An arginine on a target helix stands out at this site, holding acidic binder side chains in salt bridges while its backbone offers a hydrogen bond. The target is a polymerase/histidinol phosphatase N-terminal domain-containing protein from Gammaproteobacteria, and the design is a 79-residue minibinder. All structures and binding effects here come from computation, not experiment.

Target: MKSTDNAQISSNSYNSIRVDFHSHTKCSDGHLTPAELIDRASNYQIEQFAITDHDTVAGVTIAEQHIRDNNLKIRLISGIEISSLWQNFEIHIVGLNMDVQHPALTSLIASQQQAREERAHLMAEKLTKAGFENCYEDAKTLAQDGTITRAHFARVLHNRGVVSTLQKAFDKYIGKGQRAYVKPLWCSIEHAIEVINASGGYSVIAHPMKYGLSTKWLRRLIVDFNDAGGDAMEVVSAQMNPQQKLLSIELCQQYGLQASVGSDFHYPNRWSDLGKNLSVPDNLSVIWQHWNKNQ

Starting design: MSKFAFIDDEYFQALFMEAADKLGKEKGIPQDTLDFASKNVGVLRQVFDHVAEDGDSAVEELMKAIQYAIDEGIVNPDQ

Modelled complex:
């Protein structure tokens, strides 16, 4: 059972641990393989690290084996970034320190893939009703082994001469509010939190400043997340400016959430890198206390 | 952050497809380089977020981001 008294735990001793709990590999949309990413994290002397690929934990198993095979000193914390819905906004919920073999988690991962396929079929049905037949098969051909998206349907319409640009396909047919639009069928934030909790993990609102929400809507998200049993929010990432960092810290304190941090690393670049500038103010309770209490 | 920072992922993917088409037709970028870039759309989203400016066209800013990624070796057909 997870502790609910996180506000009582000082973050001072835990802040000396070099951490990065948000990163991506080729298992989703990152540039590096899991082995390459863990090597880079180890070379940067990150002590505790999470691979949080979109809707998959496949990179975790690969990186764990790589750590064992090479006797790396880095501690890998299991992770995932779950695509979810809140008030028709796409919100990413990071899960940390989960049992990656837990049936609730493996079922959620499978259902997220199935939901993407079902959505593609529904869009094709609506396009057929609009006079455009066989769009599913054409979109599938464009997507190859990947997930069929609205972009593929836009390309189908463009290739047929129905629209002069892909943007116009969105404007007339497949954008929000248009006759062939189907909303994403991803899980709710409540269900994502439930699954993470059932797997023994801890949930985090990822990159809260990236959703384009007003402060009022962001506060509503935090309240609903907290009420659903959520644990933390990211307060520092490489992409935040000083005002965003200040607001994230303020909201974290105001609503009694724990703090998490992560670079959201996708590729080596000059603006950010693994573990860089991810310090948390000493007065915040940090999510990594939960796997460091007896150390 | 540019005025394009909050484009949803699927619309971004469509803008990427259009930008890649223009680069192939207008700038002579080899198709194998553009095909490799298409396998790295998530990386290209982050490059776009780093380099895009408040220009008139999201597609034009994305063409610049793709060219930047090619020039910096972020997208490499030999990988």
């Amino acid at each position: 059972m997870k502790s609910t008294d996180n506000a009582q735990i000082s973050s001072n001793s835990y802040n000396s641990i070099r951490v990065d709990f948000h990163s991506h590999t080729k298992c989703s949309d990152g540039h590096l393989t899991p082995a390459e990413l863990i090597d880079r994290a180890s070379n940067y002397q990150i002590e505790q690290f999470a691979i949080t690929d979109h809707d998959t934990v496949a990179g975790v198993t690969i990186a764990e084996q790589h750590i064992r095979d090479n006797n790396l000193k880095i501690r890998l914390i299991s992770g995932i970034e779950i695509s979810s819905l809140w008030q028709n906004f796409e919100i990413h919920i990071v899960g940390l320190n989960m049992d990656v073999q837990h049936p609730a988690l493996t079922s959620l991962i499978a259902s997220q893939q199935q939901a993407r396929e079902e959505r593609a079929h529904l869009m094709a049905e609506k396009l057929t009703k609009a006079g455009f037949e066989n769009c599913y098969e054409d979109a599938k051909t464009l997507a190859q082994d990947g997930t069929i998206t609205r972009a593929h349907f836009a390309r189908v319409l463009h290739n047929r001469g129905v629209v002069s640009t892909l943007q116009k396909a969105f404007d007339k047919y497949i954008g929000k509010g248009q006759r062939a639009y189907v909303k994403p069928l991803w899980c709710s934030i409540e269900h994502a939190i439930e699954v993470i909790n059932a797997s023994g993990g801890y949930s985090v609102i990822a990159h809260p400043m990236k959703y384009g929400l007003s402060t009022k809507w962001l506060r509503r998200l935090i309240v609903d997340f907290n009420d659903a049993g959520g644990d933390a929010m990211e307060v520092v990432s490489a992409q935040m400016n000083p005002q965003q960092k200040l607001l994230s810290i303020e909201l974290c304190q105001q609503y009694g959430l724990q703090a998490s941090v992560g670079s959201d690393f996708h590729y080596p670049n000059r603006w950010s890198d693994l573990g860089k500038n991810l310090s948390v103010p000493d007065n915040l309770s940090v999510i990594w206390q939960h796997w460091n209490k007896n150390q | 952050m540019s005025k394009f920072a909050f484009i949803d992922d699927e619309y971004f993917q469509a803008l990427f497809m259009e930008a890649a088409d223009k680069l192939g037709k207008e700038k002579g970028i080899p198709q194998d380089t553009l095909d490799f870039a298409s396998k790295n759309v998530g990386v290209l989203r982050q490059v776009f977020d780093h380099v895009a400016e408040d220009g008139d066209s999201a597609v034009e800013e994305l063409m610049k981001a793709i060219q930047y990624a090619i020039d910096e070796g972020i997208v490499n057909p030999d990988q």

That arginine is R150. The binder's first helix lies against it and nearby target residues A151, L166 and F170, while the second covers target H266, Y267 and W271. Every replacement is made in the binder, on the working design: the best so far, initially the starting sequence.

## Mutant 1: F6M+E18T

Loop residue F6 rests on target K210, Y211 and G212; E18, in helix 1, touches target T165 and hydrogen-bonds to the L166 backbone. Predicted binding is far weaker. No reliable bound structure emerges, so either the lost ring or the lost carboxylate could be responsible.

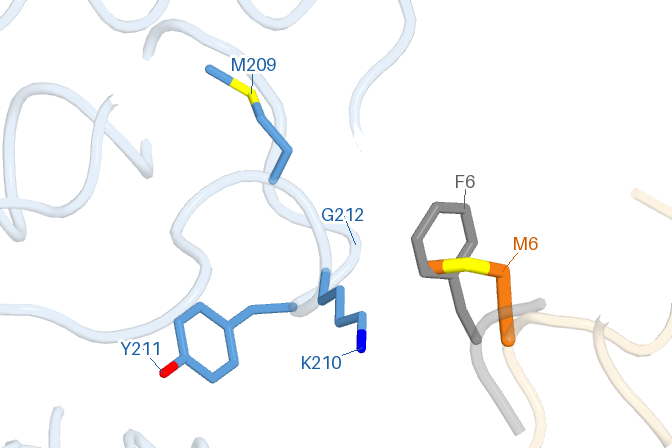
F6M beside target K210, Y211 and G212, with the old side chain gray, the new one orange and target residues blue. The close-ups each come from a single predicted structure, whose polar contacts are dashed; the text follows the consensus of the predictions, so the two can differ.

## Mutant 2: D49E+D78Y

Neither D49 in helix 2 nor D78 in the tail touches the target consistently. The mutant ranks about the same and is not kept. The longer E49 forms a salt bridge with target K210 and Y78 finds no steady partner, so a new contact need not bring a net gain.

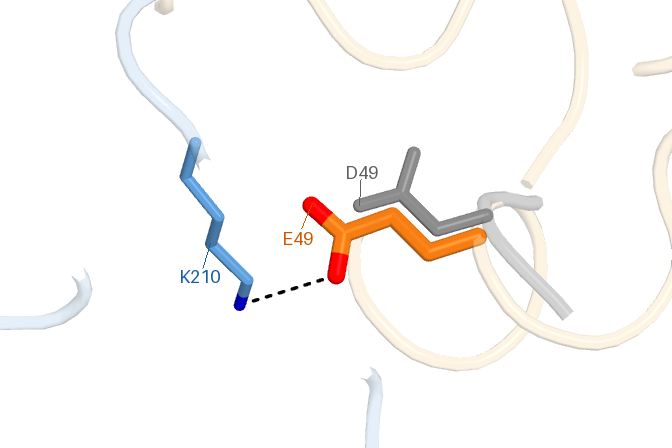
D49E beside target K210.

## Mutant 3: F6D+E61D

F6 covers the target's K210–G212 loop, whereas E61 in helix 3 has no lasting target contact. This pair ranks lower. D6 only grazes G212, and binder V43 loses target H31. A small, charged side chain probably cannot supply the ring's packing.

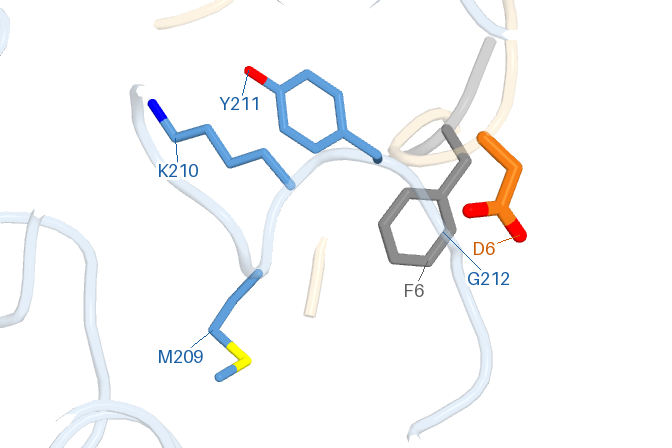
F6D beside target K210, Y211 and G212.

## Mutant 4: V43K+V59I

V43, in helix 2, nestles among target G30, H31, H266 and Y267; V59, in helix 3, brushes target Q167. The mutant is predicted to bind far more weakly. Its placement is uncertain, but a long, charged lysine plausibly fits valine's niche poorly. V59I may also contribute.

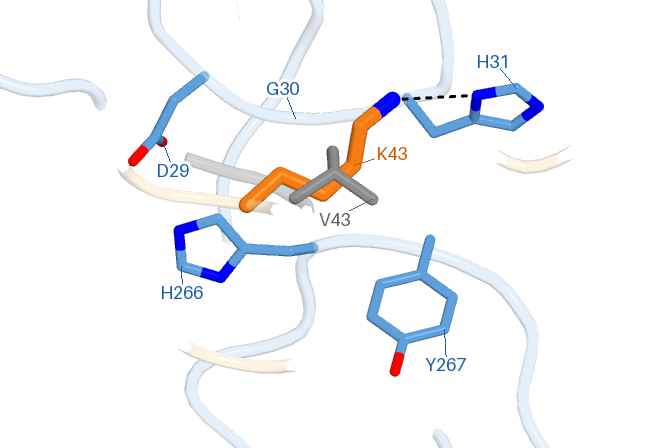
V43K among target G30, H31, H266 and Y267.

## Mutant 5: M17W+Y68L

M17, in helix 1, contacts target A151, R155 and L166, and Y68, in helix 3, leans on target W271. Predicted binding is essentially unchanged, and the working design stays. W17 adds target H152, while L68 only skims R270 and W271, so a gain and a loss may cancel.

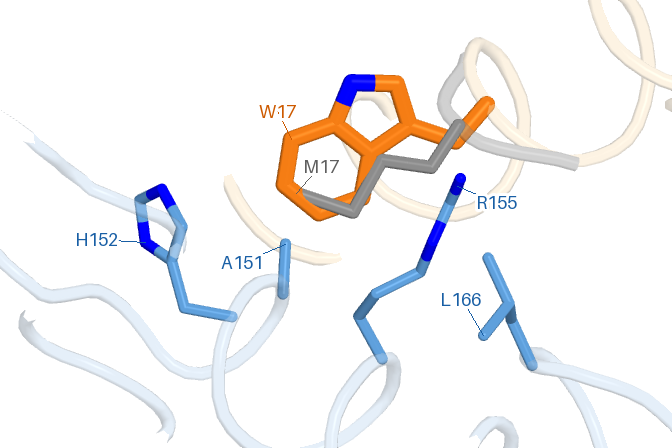
M17W against target A151, H152, R155 and L166.

## Mutant 6: Q13K+V43A

Q13, in helix 1, hydrogen-bonds to target T149 and touches A151; V43 sits by target H31 and Y267. This mutant ranks far lower. No dependable complex is modelled. Lysine may be unwelcome near the target's arginines, or alanine may leave a gap.

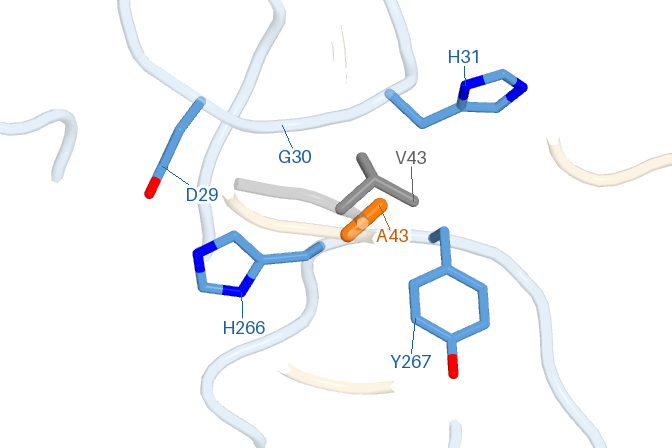
V43A among target G30, H31, H266 and Y267.

## Mutant 7: Y11L+S38D

Y11, in helix 1, lies against target Q167 and F170, while S38, in helix 2, has no regular target partner. Predicted binding is stronger, and this becomes the working design. L11 keeps F170, which binder E10 now also touches, and D38 hydrogen-bonds to target H152. Some helix 1 packing is lost, but the compact leucine, the new bond or both apparently outweigh that.

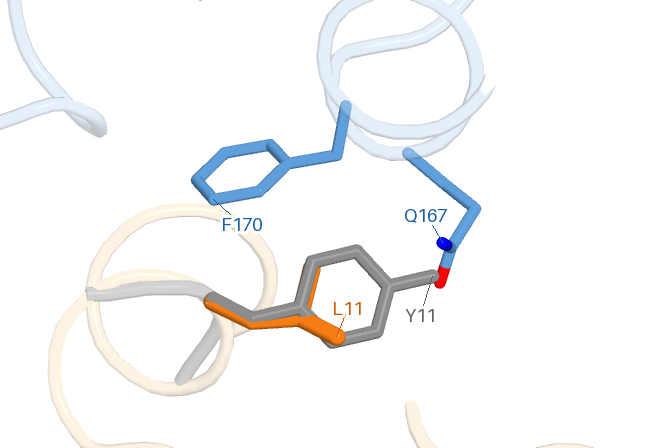
Y11L beside target Q167 and F170.

## Mutant 8: F6Y+L34W

F6 now touches target K210 and G212, and L34, in helix 2, meets target L142. The pair ranks lower and is dropped. Y6 adds target Y211, and W34 lies on target R155 and L166. Elsewhere, binder E10 and Q13 lose some packing, and binder D21 loses its salt bridge to R155. The added bulk may shift helix 1 in this background.

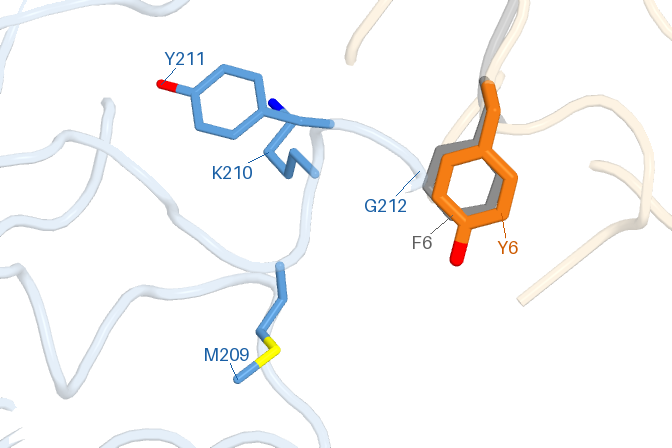
F6Y beside target K210, Y211 and G212.

## Mutant 9: F6L+L11M

F6 rests on target K210 and G212, and L11 on target F170. Predicted binding is much weaker. L6 scarcely reaches G212; M11 touches target Q167 and F170, while binder E10 loses F170. Removing the ring is again a likely cost, although L11M may share the blame.

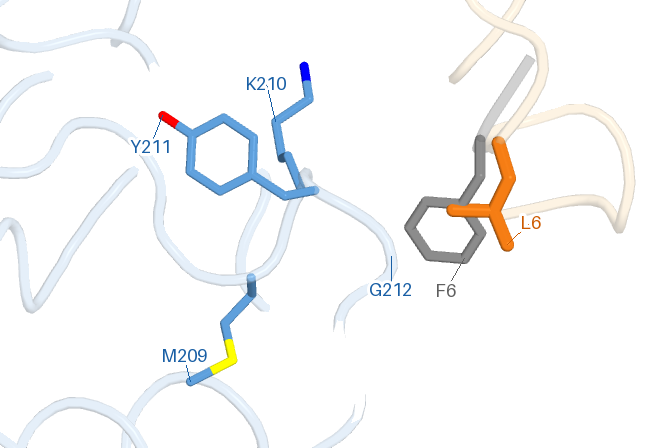
F6L beside target K210, Y211 and G212.

## Mutant 10: F6Y+F16A

F6 contacts target K210 and G212; F16, in helix 1, has no stable target contact. The mutant is predicted to bind more tightly, and both replacements carry forward. Y6 adds target Y211. A16 stays off the interface, yet binder L15, M17 and E18 regain packing, perhaps because helix 1 settles differently. The bridge from binder D21 disappears here too, so its loss alone is unlikely to explain mutant 8.

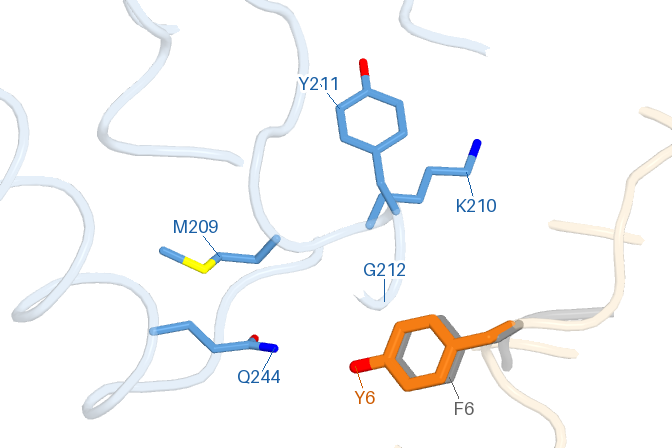
F6Y with target K210, Y211, G212 and Q244.

## Mutant 11: Q13E+E72N

Q13 hydrogen-bonds to target T149 and lies against T149 and A151; E72, in helix 3, now pairs with target R270. The result ranks far lower. E13 keeps the hydrogen bond but packs less, and N72 cannot form the salt bridge. Either change in charge could be costly.

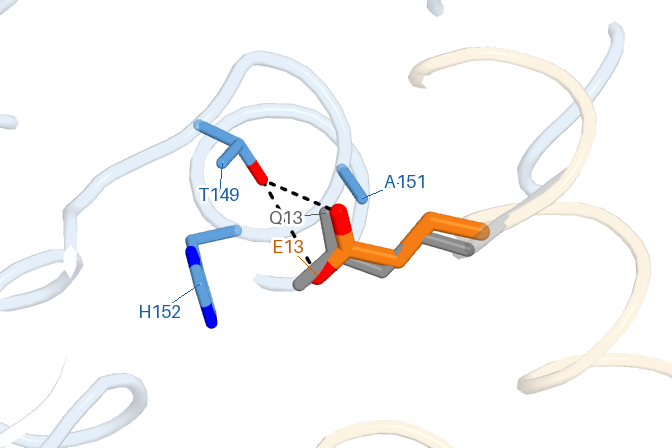
Q13E beside target T149, A151 and H152.

## Mutant 12: E10S+I74V

E10, in helix 1, forms salt bridges with target R119 and R150, hydrogen-bonds to the R150 backbone and touches T149 and F170. Loop residue I74 meets target Y267. The mutant is predicted to bind much more weakly. S10 retains only packing against R150, whereas V74 keeps Y267 and adds a backbone hydrogen bond to target H31. Losing the glutamate is therefore the likelier cause.

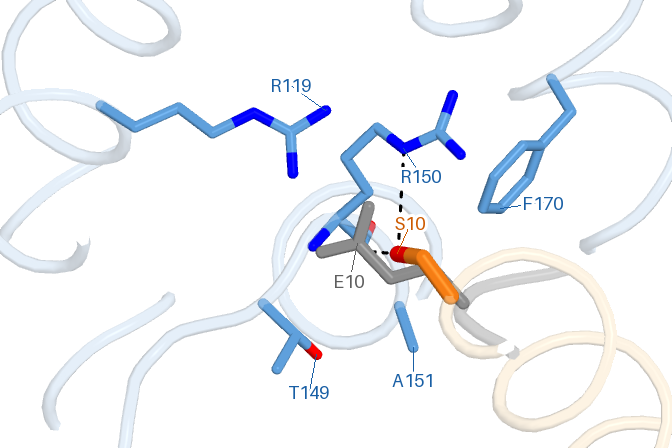
E10S among target R119, T149, R150 and F170.

## Mutant 13: L15A+L34Q

L15, in helix 1, touches target Q167, and L34 now rests on target R155. The ranking hardly moves, and neither replacement is kept. A15 loses its contact, while Q34 adds a hydrogen bond to R155. These changes may be minor or may offset each other.

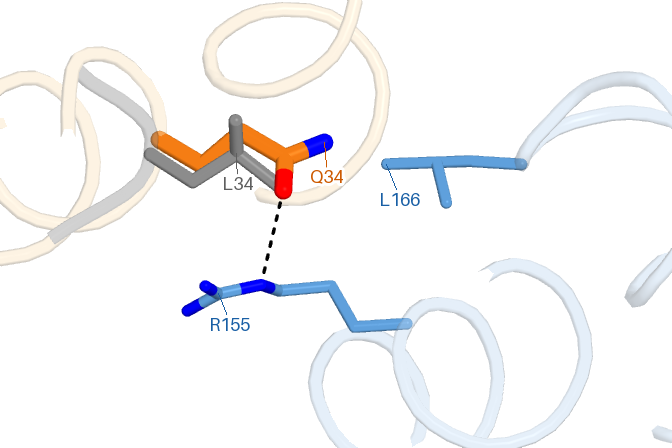
L34Q beside target R155 and L166.

## Mutant 14: A14P+E72W

A14, in helix 1, tucks against target A151, L166 and F170, and E72 pairs with target R270. Predicted binding is far weaker. The binder cannot be placed with confidence. Proline, lacking a backbone amide hydrogen, probably disrupts the helix, though E72W may add to the damage.

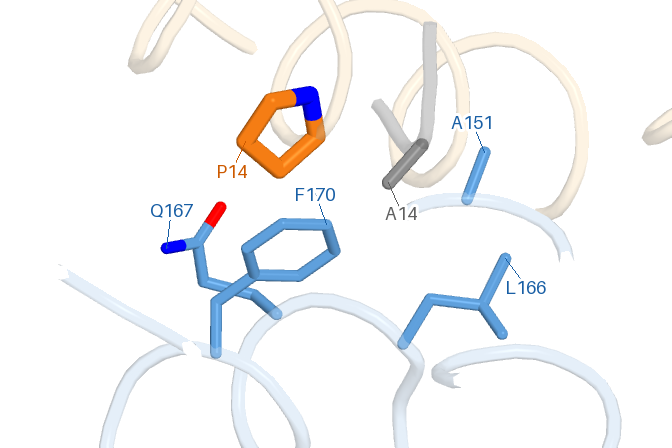
A14P against target A151, L166 and F170.

## Mutant 15: L34W+D49E

L34 lies on target R155, while D49 has no steady target partner. This mutant ranks higher and becomes the working design. W34 spreads across target R155, H158 and L166, and E49 bridges to target K210. Binder H50 gains a hydrogen bond to target Y267, while binder E72 loses its salt bridge. Both replacements appear in earlier pairs that bring no gain, so their value probably depends on the surrounding sequence.

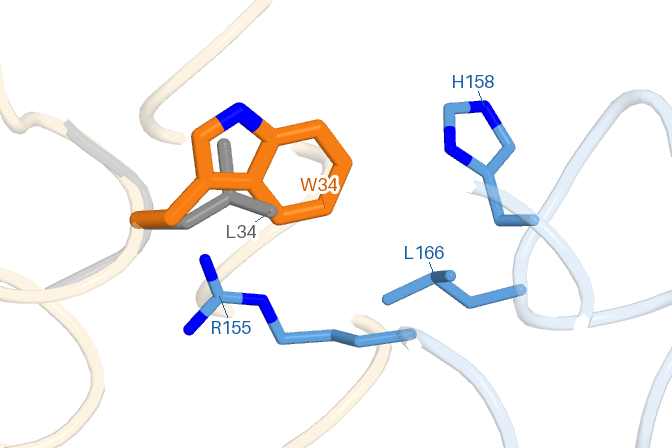
L34W against target R155, H158 and L166.

## What the target wants

The best design carries F6Y+Y11L+F16A+L34W+S38D+D49E. It ranks far higher than the start, and its interface is modelled with confidence.

Final design: MSKFAYIDDELFQALAMEAADKLGKEKGIPQDTWDFADKNVGVLRQVFEHVAEDGDSAVEELMKAIQYAIDEGIVNPDQ

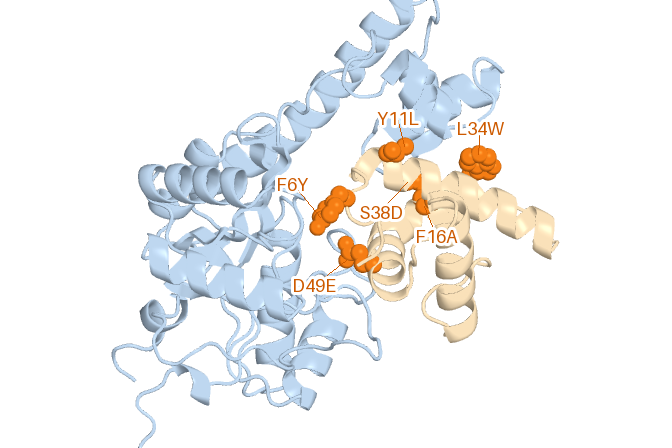
The final complex, with the target pale blue, the binder pale orange and side chains that differ from the start as orange spheres.

Because replacements come in pairs, single-position preferences are inferences. The predictions favor a first helix with glutamate at 10 for target R119 and R150, leucine at 11 for F170, glutamine at 13 for T149, and a small alanine at 14. They also favor an aromatic ring at binder position 6, against the target's K210–G212 loop.

On helix 2, the favored design has valine at 43 by target H31 and Y267, and aspartate at 38 for target H152. In the background carrying binder A16, tryptophan at 34 together with glutamate at 49 is also favored.

The predictions argue against removing the ring at 6, trading the acid at 10 for a short neutral residue, placing a charge at 13 or proline at 14, and putting lysine or alanine at 43.